# Editing a nanobody against desulfoferrodoxin

Target, desulfoferrodoxin from Erysipelotrichia: MRFYKCDICGNFVAMVEDSGVNPFCCGQKMTEVVANTQEEVATEKHIPVIEVKDNKAIITVGDVLHPMIKVHWIEWILLVTTEGNKRKVLSPNDAPVAEFALLPNEKVLSAYAYCNLHGLWKRDNN

Starting nanobody: QVQLVESGGGLVQPGRSLRLSCAASGYISSSWPMAWYRQAPGKQRELVASILSDDYIEYADSVKGRFTISRDNGKNTVYLQMNSLKPEDTAVYYCNVNANIYWGQGTQVTVSS

Computed backbone of the complex, before any changes:
Amino acid sequence: MRFYKCDICGNFVAMVEDSGVNPFCCGQKMTEVVANTQEEVATEKHIPVIEVKDNKAIITVGDVLHPMIKVHWIEWILLVTTEGNKRKVLSPNDAPVAEFALLPNEKVLSAYAYCNLHGLWKRDNN
Amino acid sequence: QVQLVESGGGLVQPGRSLRLSCAASGYISSSWPMAWYRQAPGKQRELVASILSDDYIEYADSVKGRFTISRDNGKNTVYLQMNSLKPEDTAVYYCNVNANIYWGQGTQVTVSS
């Protein structure tokens, strides 16, 4: 899944259907937002942790809980499954956790978390 | 599009200081967070310091009290003052702007006797 952000207005988009052509916003190409991974960056607080139990996926950010304060928080968590994707919006003072119901035979493929200060992070559920 | 250029790295003896600068070419918003990351040989990249404003700054535990991040929005520049340098601070230092969207090419800091 590819993500883009406008430098001018801050529009943040995910490609529902990806043709490979970069979207434009405010008269210019949007900037791709590339997710950081555990292999590339050492962090305890940003990489989503995936737990699947009892027809639920529980996504926690991260091994050590990320701050959830007004100036620094996880804005949303996005789950990618064999059925599509699911997104939970979070506010400051929420726990940095999202729960998603799964259908029978629905498999978790990856999870994303977006930090307002430190960007996009992902974990693949190999 | 934004390009970032780091400067101020070098070879220094333990206990000395360095000041890193990162200048942005093009427009950057004063509301964008800025940060310094570093990567030592054979290690993953790690956050060193981040700044949203003078009122919200974060440091890695390993550099607290020794390093100071600051920004000058009038010059589109972020700084890292590194005092009391140790051999374990040896790394390539990368400037980052806009929540990990824009990265510089890095500047080498080597702390060795």
């Amino acid at each position: 899944m590819r993500f883009y952000k406008c430098d001018i207005c801050g529009n943040f988009v995910a490609m529902v259907e990806d043709s490979g052509v970069n979207p434009f916003c405010c008269g210019q190409k949007m900037t791709e937002v590339v997710a950081n991974t555990q292999e590339e960056v050492a962090t305890e607080k940003h990489i989503p942790v995936i737990e699947v139990k009892d027809n639920k996926a529980i996504i926690t950010v991260g091994d050590v809980l990320h701050p959830m304060i007004k100036v620094h928080w996880i804005e949303w968590i996005l789950l990618v499954t064999t059925e599509g994707n699911k997104r939970k919006v979070l506010s400051p003072n929420d726990a940095p956790v999202a729960e998603f119901a799964l259908l029978p035979n629905e498999k978790v493929l990856s999870a994303y978390a977006y930090c307002n200060l430190h960007g996009l992070w992902k974990r693949d559920n190999n | 599009q934004v390009q970032l250029v780091e400067s101020g790295g070098g070879l220094v003896q333990p206990g000395r200081s360095l000041r890193l600068s990162c200048a942005a070419s093009g427009y950057i918003s004063s509301s964008w967070p800025m940060a310094w990351y570093r990567q030592a040989p054979g290690k993953q990249r790690e956050l060193v310091a981040s700044i949203l404003s003078d009122d919200y700054i974060e440091y890695a535990d390993s550099v607290k009290g020794r390093f100071t991040i600051s920004r000058d929005n009038g010059k589109n520049t972020v700084y890292l003052q590194m005092n009391s340098l140790k051999p374990e601070d040896t790394a390539v230092y990368y400037c980052n702007v806009n929540a990990n969207i824009y990265w510089g090419q890095g500047t080498q800091v080597t702390v060795s006797s």

The site combined target strand residues, including Lys5 and His118, with loops carrying Asp7, Thr31, Val33, Glu40 to Ala42, Val71, His72 and Leu117. The nanobody met it with all three complementarity-determining regions (CDRs) and part of its framework. Numbering runs sequentially along each chain and follows no antibody scheme.

All structures and outcomes here were computed, and binding was never measured. Each mutant was built from and compared with the incumbent, the best design up to that point.

## Mutant 1

With binder serine 50 changed to leucine, leucine 52 to phenylalanine and asparagine 100 to tyrosine, the design was predicted to bind far more weakly. Ser50 and Asn100 had hydrogen-bonded to target His118, while Leu52 lay against target Leu117. No reliable pose emerged, perhaps because larger side chains crowded this patch.

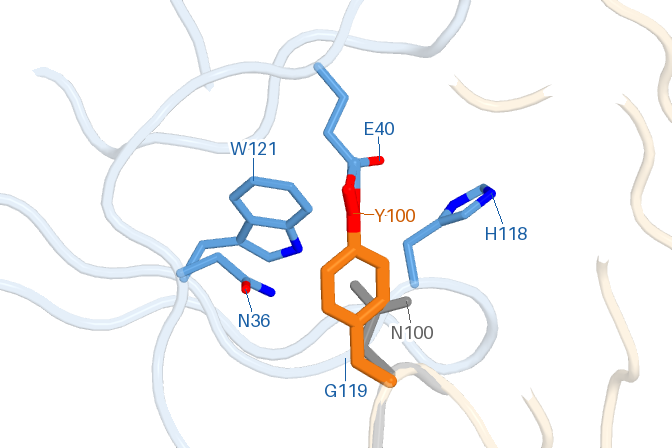
Asparagine 100 to tyrosine near target Glu40, His118 and Trp121, with the old side chain gray, the new one orange and target residues blue. The close-ups each come from a single predicted structure, whose polar contacts are dashed; only those that persist from model to model count as bonds in the text.

## Mutant 2

Changing binder serine 50 to aspartate, tyrosine 56 to tryptophan and tyrosine 102 to histidine gave tighter predicted binding and a new incumbent. In CDR2, Asp50 kept the hydrogen bond to target His118 and added packing, plausibly because a short carboxylate suits a histidine partner.

Trp56 still covered target Val71 and Leu117 but left Ile69 and His72, and binder Glu58 lost its bond to His72. In CDR3, His102 bonded to target Asp7 but no longer to Thr31. No single edit could be credited.

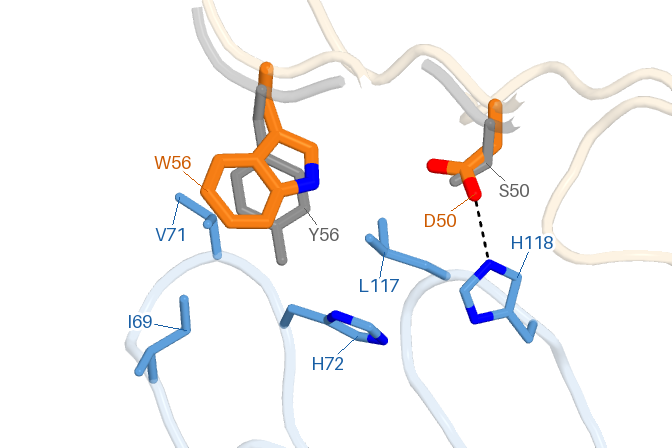
Tyrosine 56 to tryptophan and serine 50 to aspartate, with target Val71, His72, Leu117 and His118.

## Mutant 3

Binder aspartate 50 to glutamate, leucine 52 to glutamine and glutamate 58 to proline scored far below the incumbent. The complex could not be placed with confidence. Glutamate may have overreached target His118, glutamine offered Leu117 a polar neighbour, and proline could have distorted the binder's backbone.

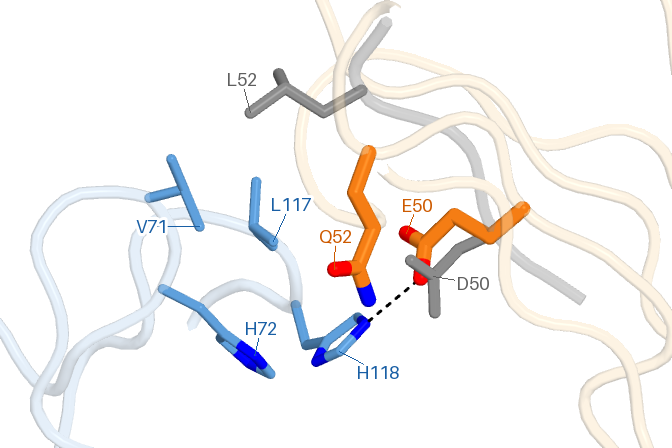
Leucine 52 to glutamine and aspartate 50 to glutamate, with target Val71, Leu117 and His118.

## Mutant 4

A mutant changing binder proline 33 to arginine, leucine 52 to threonine and asparagine 100 to alanine was predicted to bind much worse. Its pose was uncertain. Pro33 in CDR1 and Leu52 had both given target Leu117 nonpolar cover, which charged or polar replacements probably supplied poorly. Alanine also lacked the amide of Asn100.

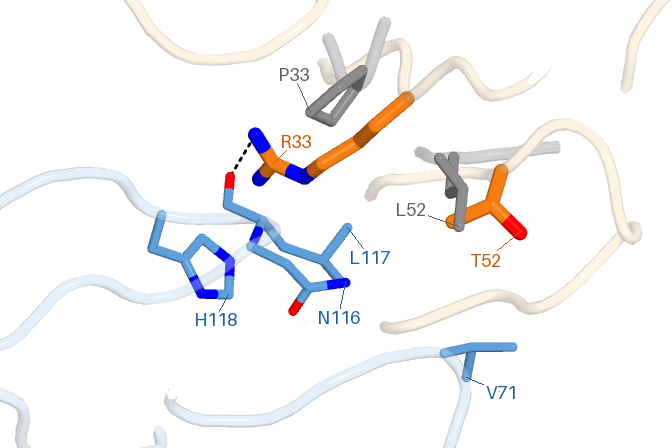
Proline 33 to arginine and leucine 52 to threonine, with target Val71, Leu117 and His118.

## Mutant 5

Predicted binding fell sharply with binder tryptophan 32 to histidine, glutamate 58 to arginine and histidine 102 to serine. Trp32 and His102 had both rested against target Asp7, whereas Glu58 only grazed His72 and His118. Shrinking the Asp7 partners may have mattered, but no dependable pose was available to show it.

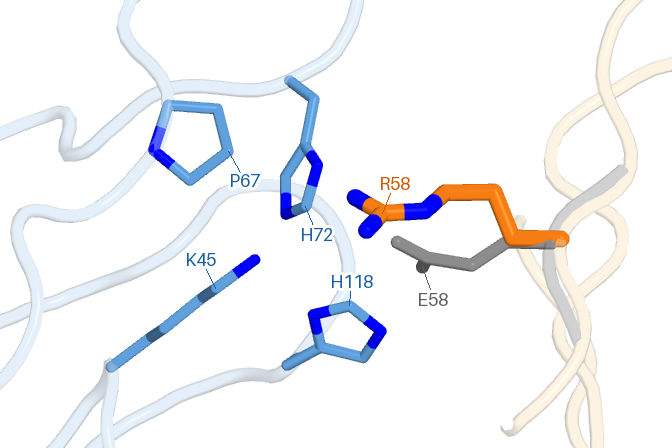
Glutamate 58 to arginine, laid onto the earlier design's pose, with target Lys45, His72 and His118.

## Mutant 6

Binder proline 33 to leucine, leucine 52 to arginine and histidine 102 to leucine were together predicted to bind far more weakly. No clear binding mode remained. Arginine brought charge to a position that had faced target Leu117, and Leu102 had no polar group for target Asp7; either could have been costly.

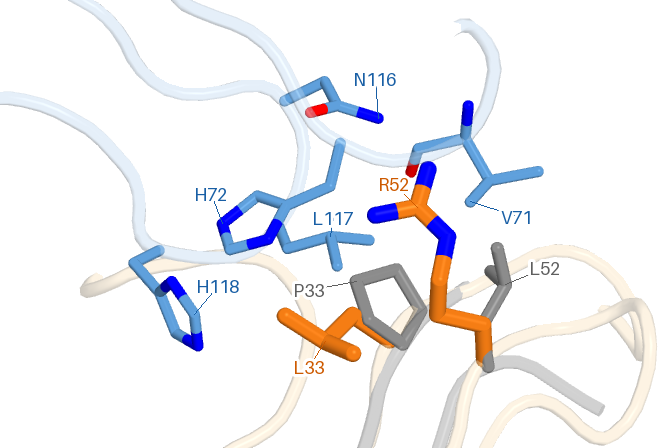
Leucine 52 to arginine and proline 33 to leucine, laid onto the earlier design's pose, with target Val71, Leu117 and His118.

## Mutant 7

The combination of binder tyrosine 27 to proline, aspartate 50 to serine and asparagine 100 to aspartate scored far below the incumbent and gave no trustworthy pose. Tyr27 had lain against target Asp7 and Ile8. Serine 50 had been tolerated at the start, so suspicion fell more on the CDR1 proline or on Asp100, which cannot donate a side-chain hydrogen bond to the target's His118 backbone.

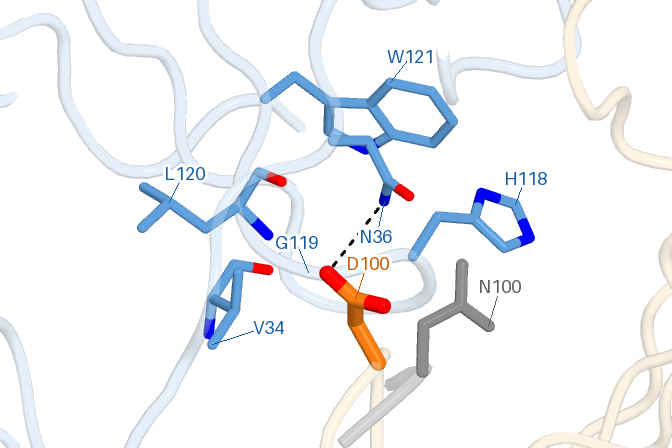
Asparagine 100 to aspartate, with target Asn36, His118 and Trp121.

## Mutant 8

After binder tyrosine 27 to threonine, aspartate 50 to threonine and asparagine 100 to arginine, predicted binding was much worse. Thr27 had no lasting contact, Thr50 only brushed target His118, and framework Gln44 lost its contacts. Arg100 formed a salt bridge with target Glu40 and touched Asn36 and His118, but lacked the bond to the His118 backbone. The new charge pair apparently could not offset these losses.

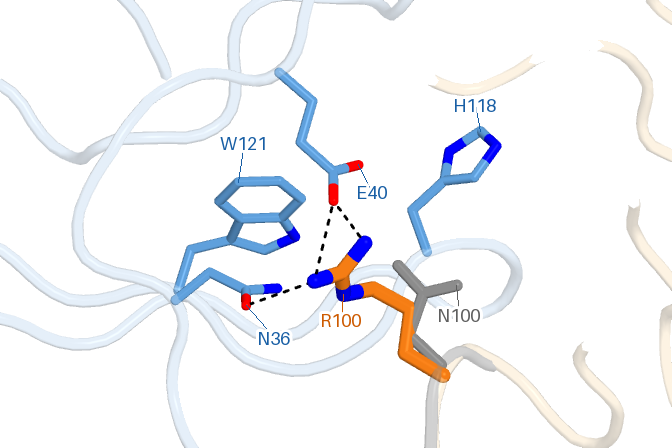
Asparagine 100 to arginine, with target Asn36, Glu40 and His118.

## Mutant 9

Binder tyrosine 27 to arginine, aspartate 55 to glycine and isoleucine 101 to glutamine scored above the incumbent and replaced it. Arg27, a long hydrogen-bond donor, reached target Gln28 and the Cys26 backbone. Binder Ile28 and Ser29 took over the Asp7 and Ile8 patch, with Ser29 pairing backbone to backbone with Asp7.

Gln101 kept target Val33 but released Lys5 and Thr31, and binder Gln44 lost contacts. Position 55 had no steady partner before or after. The rearranged CDR1 was a plausible, unproven source of the gain.

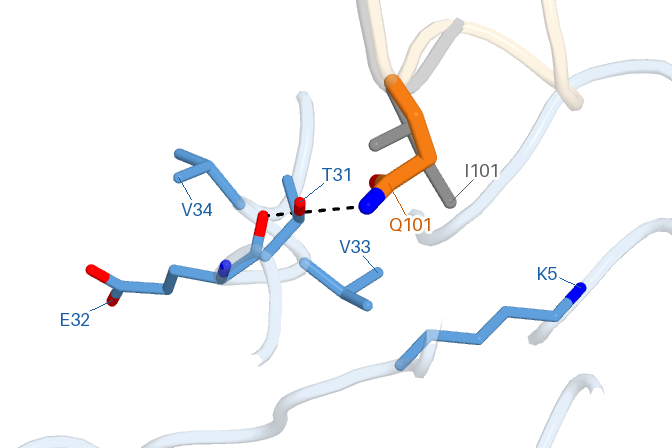
Isoleucine 101 to glutamine, with target Lys5, Thr31 and Val33.

## Mutant 10

Reverting binder tryptophan 56 to tyrosine, glutamine 101 to isoleucine and histidine 102 to tyrosine weakened predicted binding, so the incumbent stayed. Tyr56 touched target Val71 but not Leu117, Ile101 still met Val33, and Tyr102 regained its bond to Thr31. Other hydrogen bonds appeared too, but binder Arg27 lost most of its hold on target Cys26 and Gln28, which may have outweighed them.

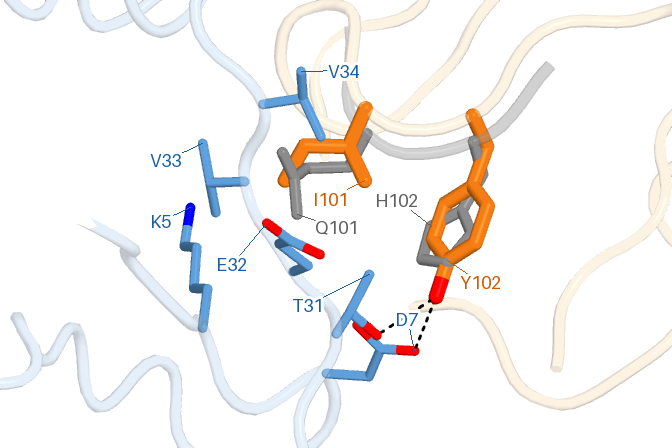
Glutamine 101 to isoleucine and histidine 102 to tyrosine, with target Asp7, Thr31 and Val33.

## Mutant 11

With binder aspartate 50 to asparagine and glutamine 101 to threonine, the nanobody was predicted to bind far worse. Neutral Asn50 still bonded to target His118 but no longer packed against it. Thr101 touched target Thr31 instead of Val33, and framework Leu47 lost its backbone bond to target Val41. These modest shifts did not fully explain so large a drop.

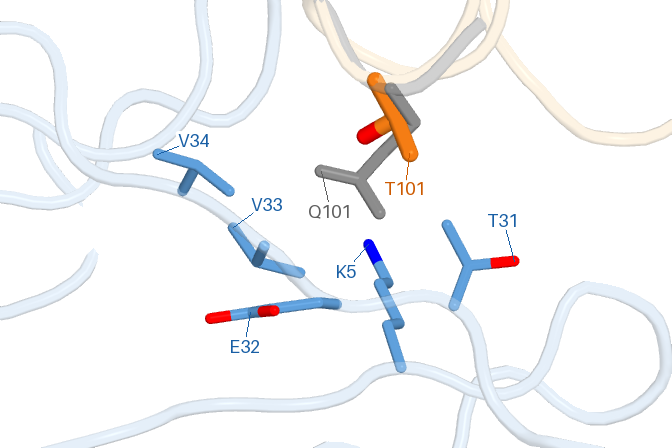
Glutamine 101 to threonine, with target Thr31 and Val33.

## Mutant 12

Binder leucine 52 to isoleucine and aspartate 54 to serine were predicted to bind more tightly, and this mutant became the incumbent. Leu52 had touched target Val71 and Leu117, whereas Ile52 touched only Val71. Position 54 made no persistent contact in either form. The contacts did not explain the gain, though branching or reduced negative charge might have helped CDR2 settle.

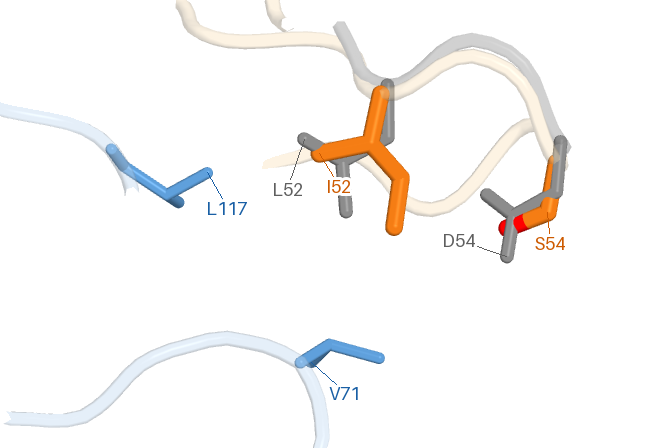
Leucine 52 to isoleucine and aspartate 54 to serine, with target Val71 and Leu117.

## Mutant 13

Changing binder serine 29 to arginine, glutamate 58 to leucine and alanine 99 to lysine left the design far below the incumbent, with no credible pose. Ala99 had nestled against target Leu117 and His118, where lysine probably lacked room. Also at stake were Ser29's contacts with target Asp7 and Ile8, and Glu58's hydrogen bond to target Thr43.

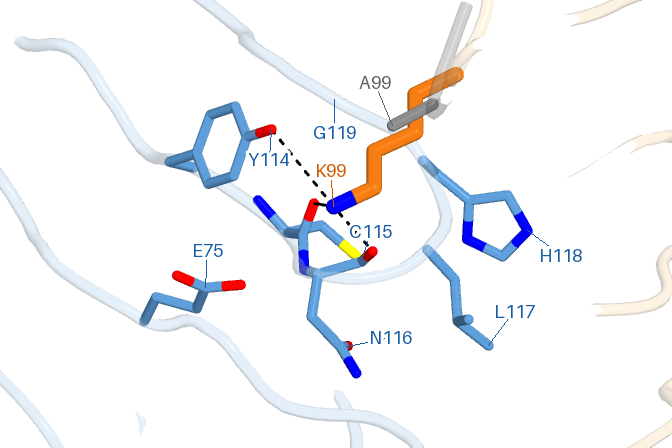
Alanine 99 to lysine, with target Tyr114, Leu117 and His118.

## Mutant 14

Much weaker binding was predicted for binder isoleucine 28 to valine, aspartate 50 to leucine and isoleucine 52 to tryptophan. The pose was unresolved. Valine trimmed a side chain that had touched target Asp7, leucine could not hydrogen-bond to His118, and tryptophan may have been too bulky beside Val71.

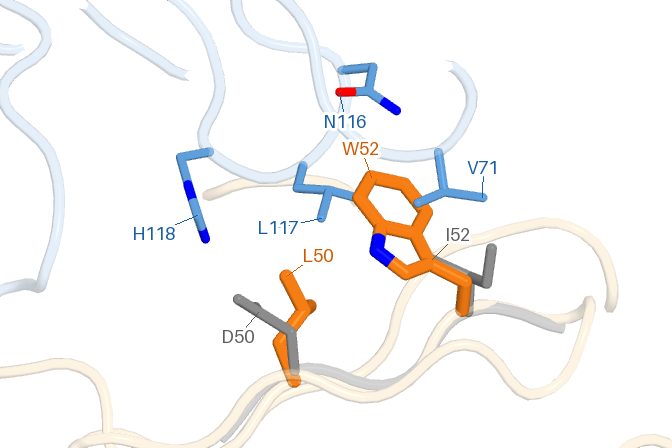
Isoleucine 52 to tryptophan and aspartate 50 to leucine, laid onto the earlier design's pose, with target Val71, Leu117 and His118.

## Mutant 15

Binder arginine 27 to tyrosine and isoleucine 57 to arginine scored below the incumbent. Tyr27 returned to target Asp7 and Ile8, giving up Cys26 and Gln28, while binder Ile28 and Ser29 lost their contacts. Framework gains around target Ala42 apparently did not compensate. Position 57 had no steady contact either way, which pointed to Arg27 as the useful residue without isolating it.

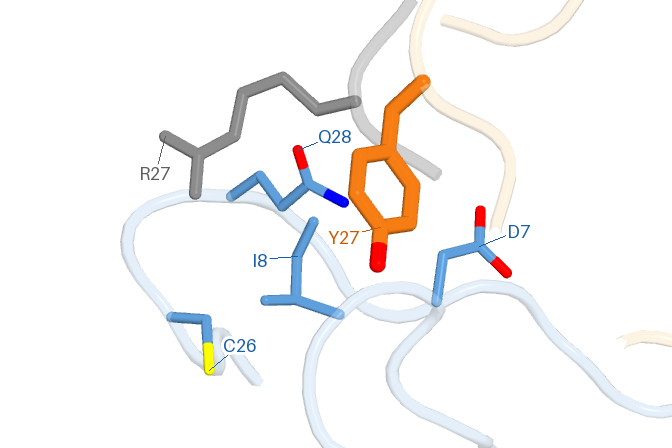
Arginine 27 to tyrosine, with target Asp7, Ile8, Cys26 and Gln28.

## Mutant 16

The design carrying binder isoleucine 52 to methionine and tyrosine 59 to asparagine was predicted to bind worse. Met52 reached target Leu117 as well as Val71, while Asn59 lost Tyr59's faint touch on target Thr43. The contacts gave no clear reason, although methionine's flexibility may have carried a cost.

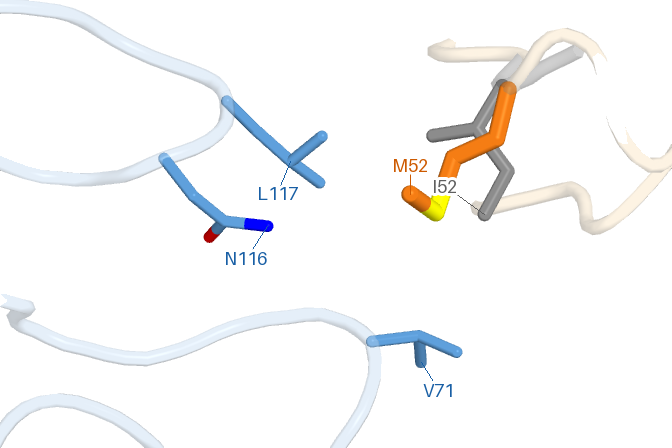
Isoleucine 52 to methionine, with target Val71 and Leu117.

## Mutant 17

Binder aspartate 50 to serine, asparagine 100 to leucine and histidine 102 to tyrosine scored far below the incumbent, without a convincing pose. Ser50 and Tyr102 had both bonded to the target in the starting design. That made Leu100, whose side chain cannot bond to the target's His118 backbone, the likeliest cause.

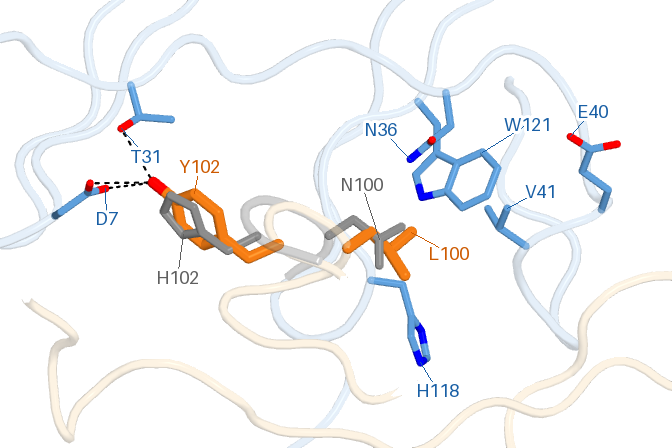
Asparagine 100 to leucine and histidine 102 to tyrosine, with target Asp7, Thr31 and His118.

## The final design and what the target favors

Mutant 12, which included the edits of mutants 2 and 9, was the best overall. Its interface was modelled with confidence, and it was predicted to bind far better than the start.

Final nanobody: QVQLVESGGGLVQPGRSLRLSCAASGRISSSWPMAWYRQAPGKQRELVADIISSGWIEYADSVKGRFTISRDNGKNTVYLQMNSLKPEDTAVYYCNVNANQHWGQGTQVTVSS

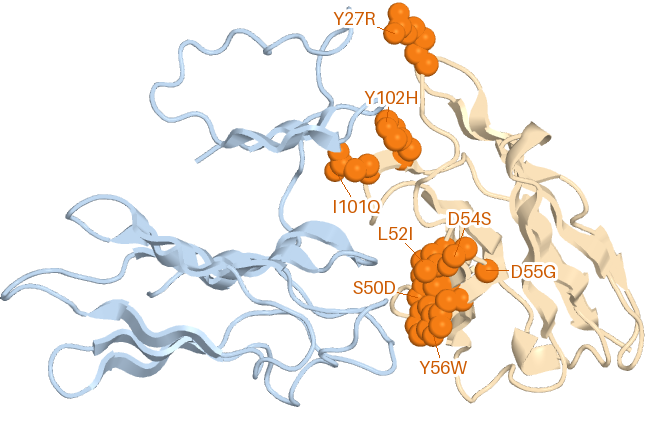
The whole final complex, target pale blue and binder pale orange, with side chains that differ from the start as orange spheres.

The predictions favored short polar partners for target His118: binder Asp50 and Asn100, with small Ala99 alongside. Every mutant that replaced Asn100 or Asp50 fared far worse, though always with other edits present. Target Val71 and Leu117 suited nonpolar cover from binder Pro33, Trp56 and a medium-sized aliphatic residue at 52, isoleucine in the best design.

Around target Asp7, the favored arrangement used binder Ile28, Ser29, Trp32 and a hydrogen-bonding His102, with Arg27 reaching target Cys26 and Gln28. Binder Gln101 lay against target Val33, and framework residues 44 to 47 held the target's Glu39 to Val41 stretch.

The predictions argued against aromatic, polar or charged side chains at binder position 52, bulk at 99, and losing the hydrogen bonds to target His118, even in exchange for a salt bridge.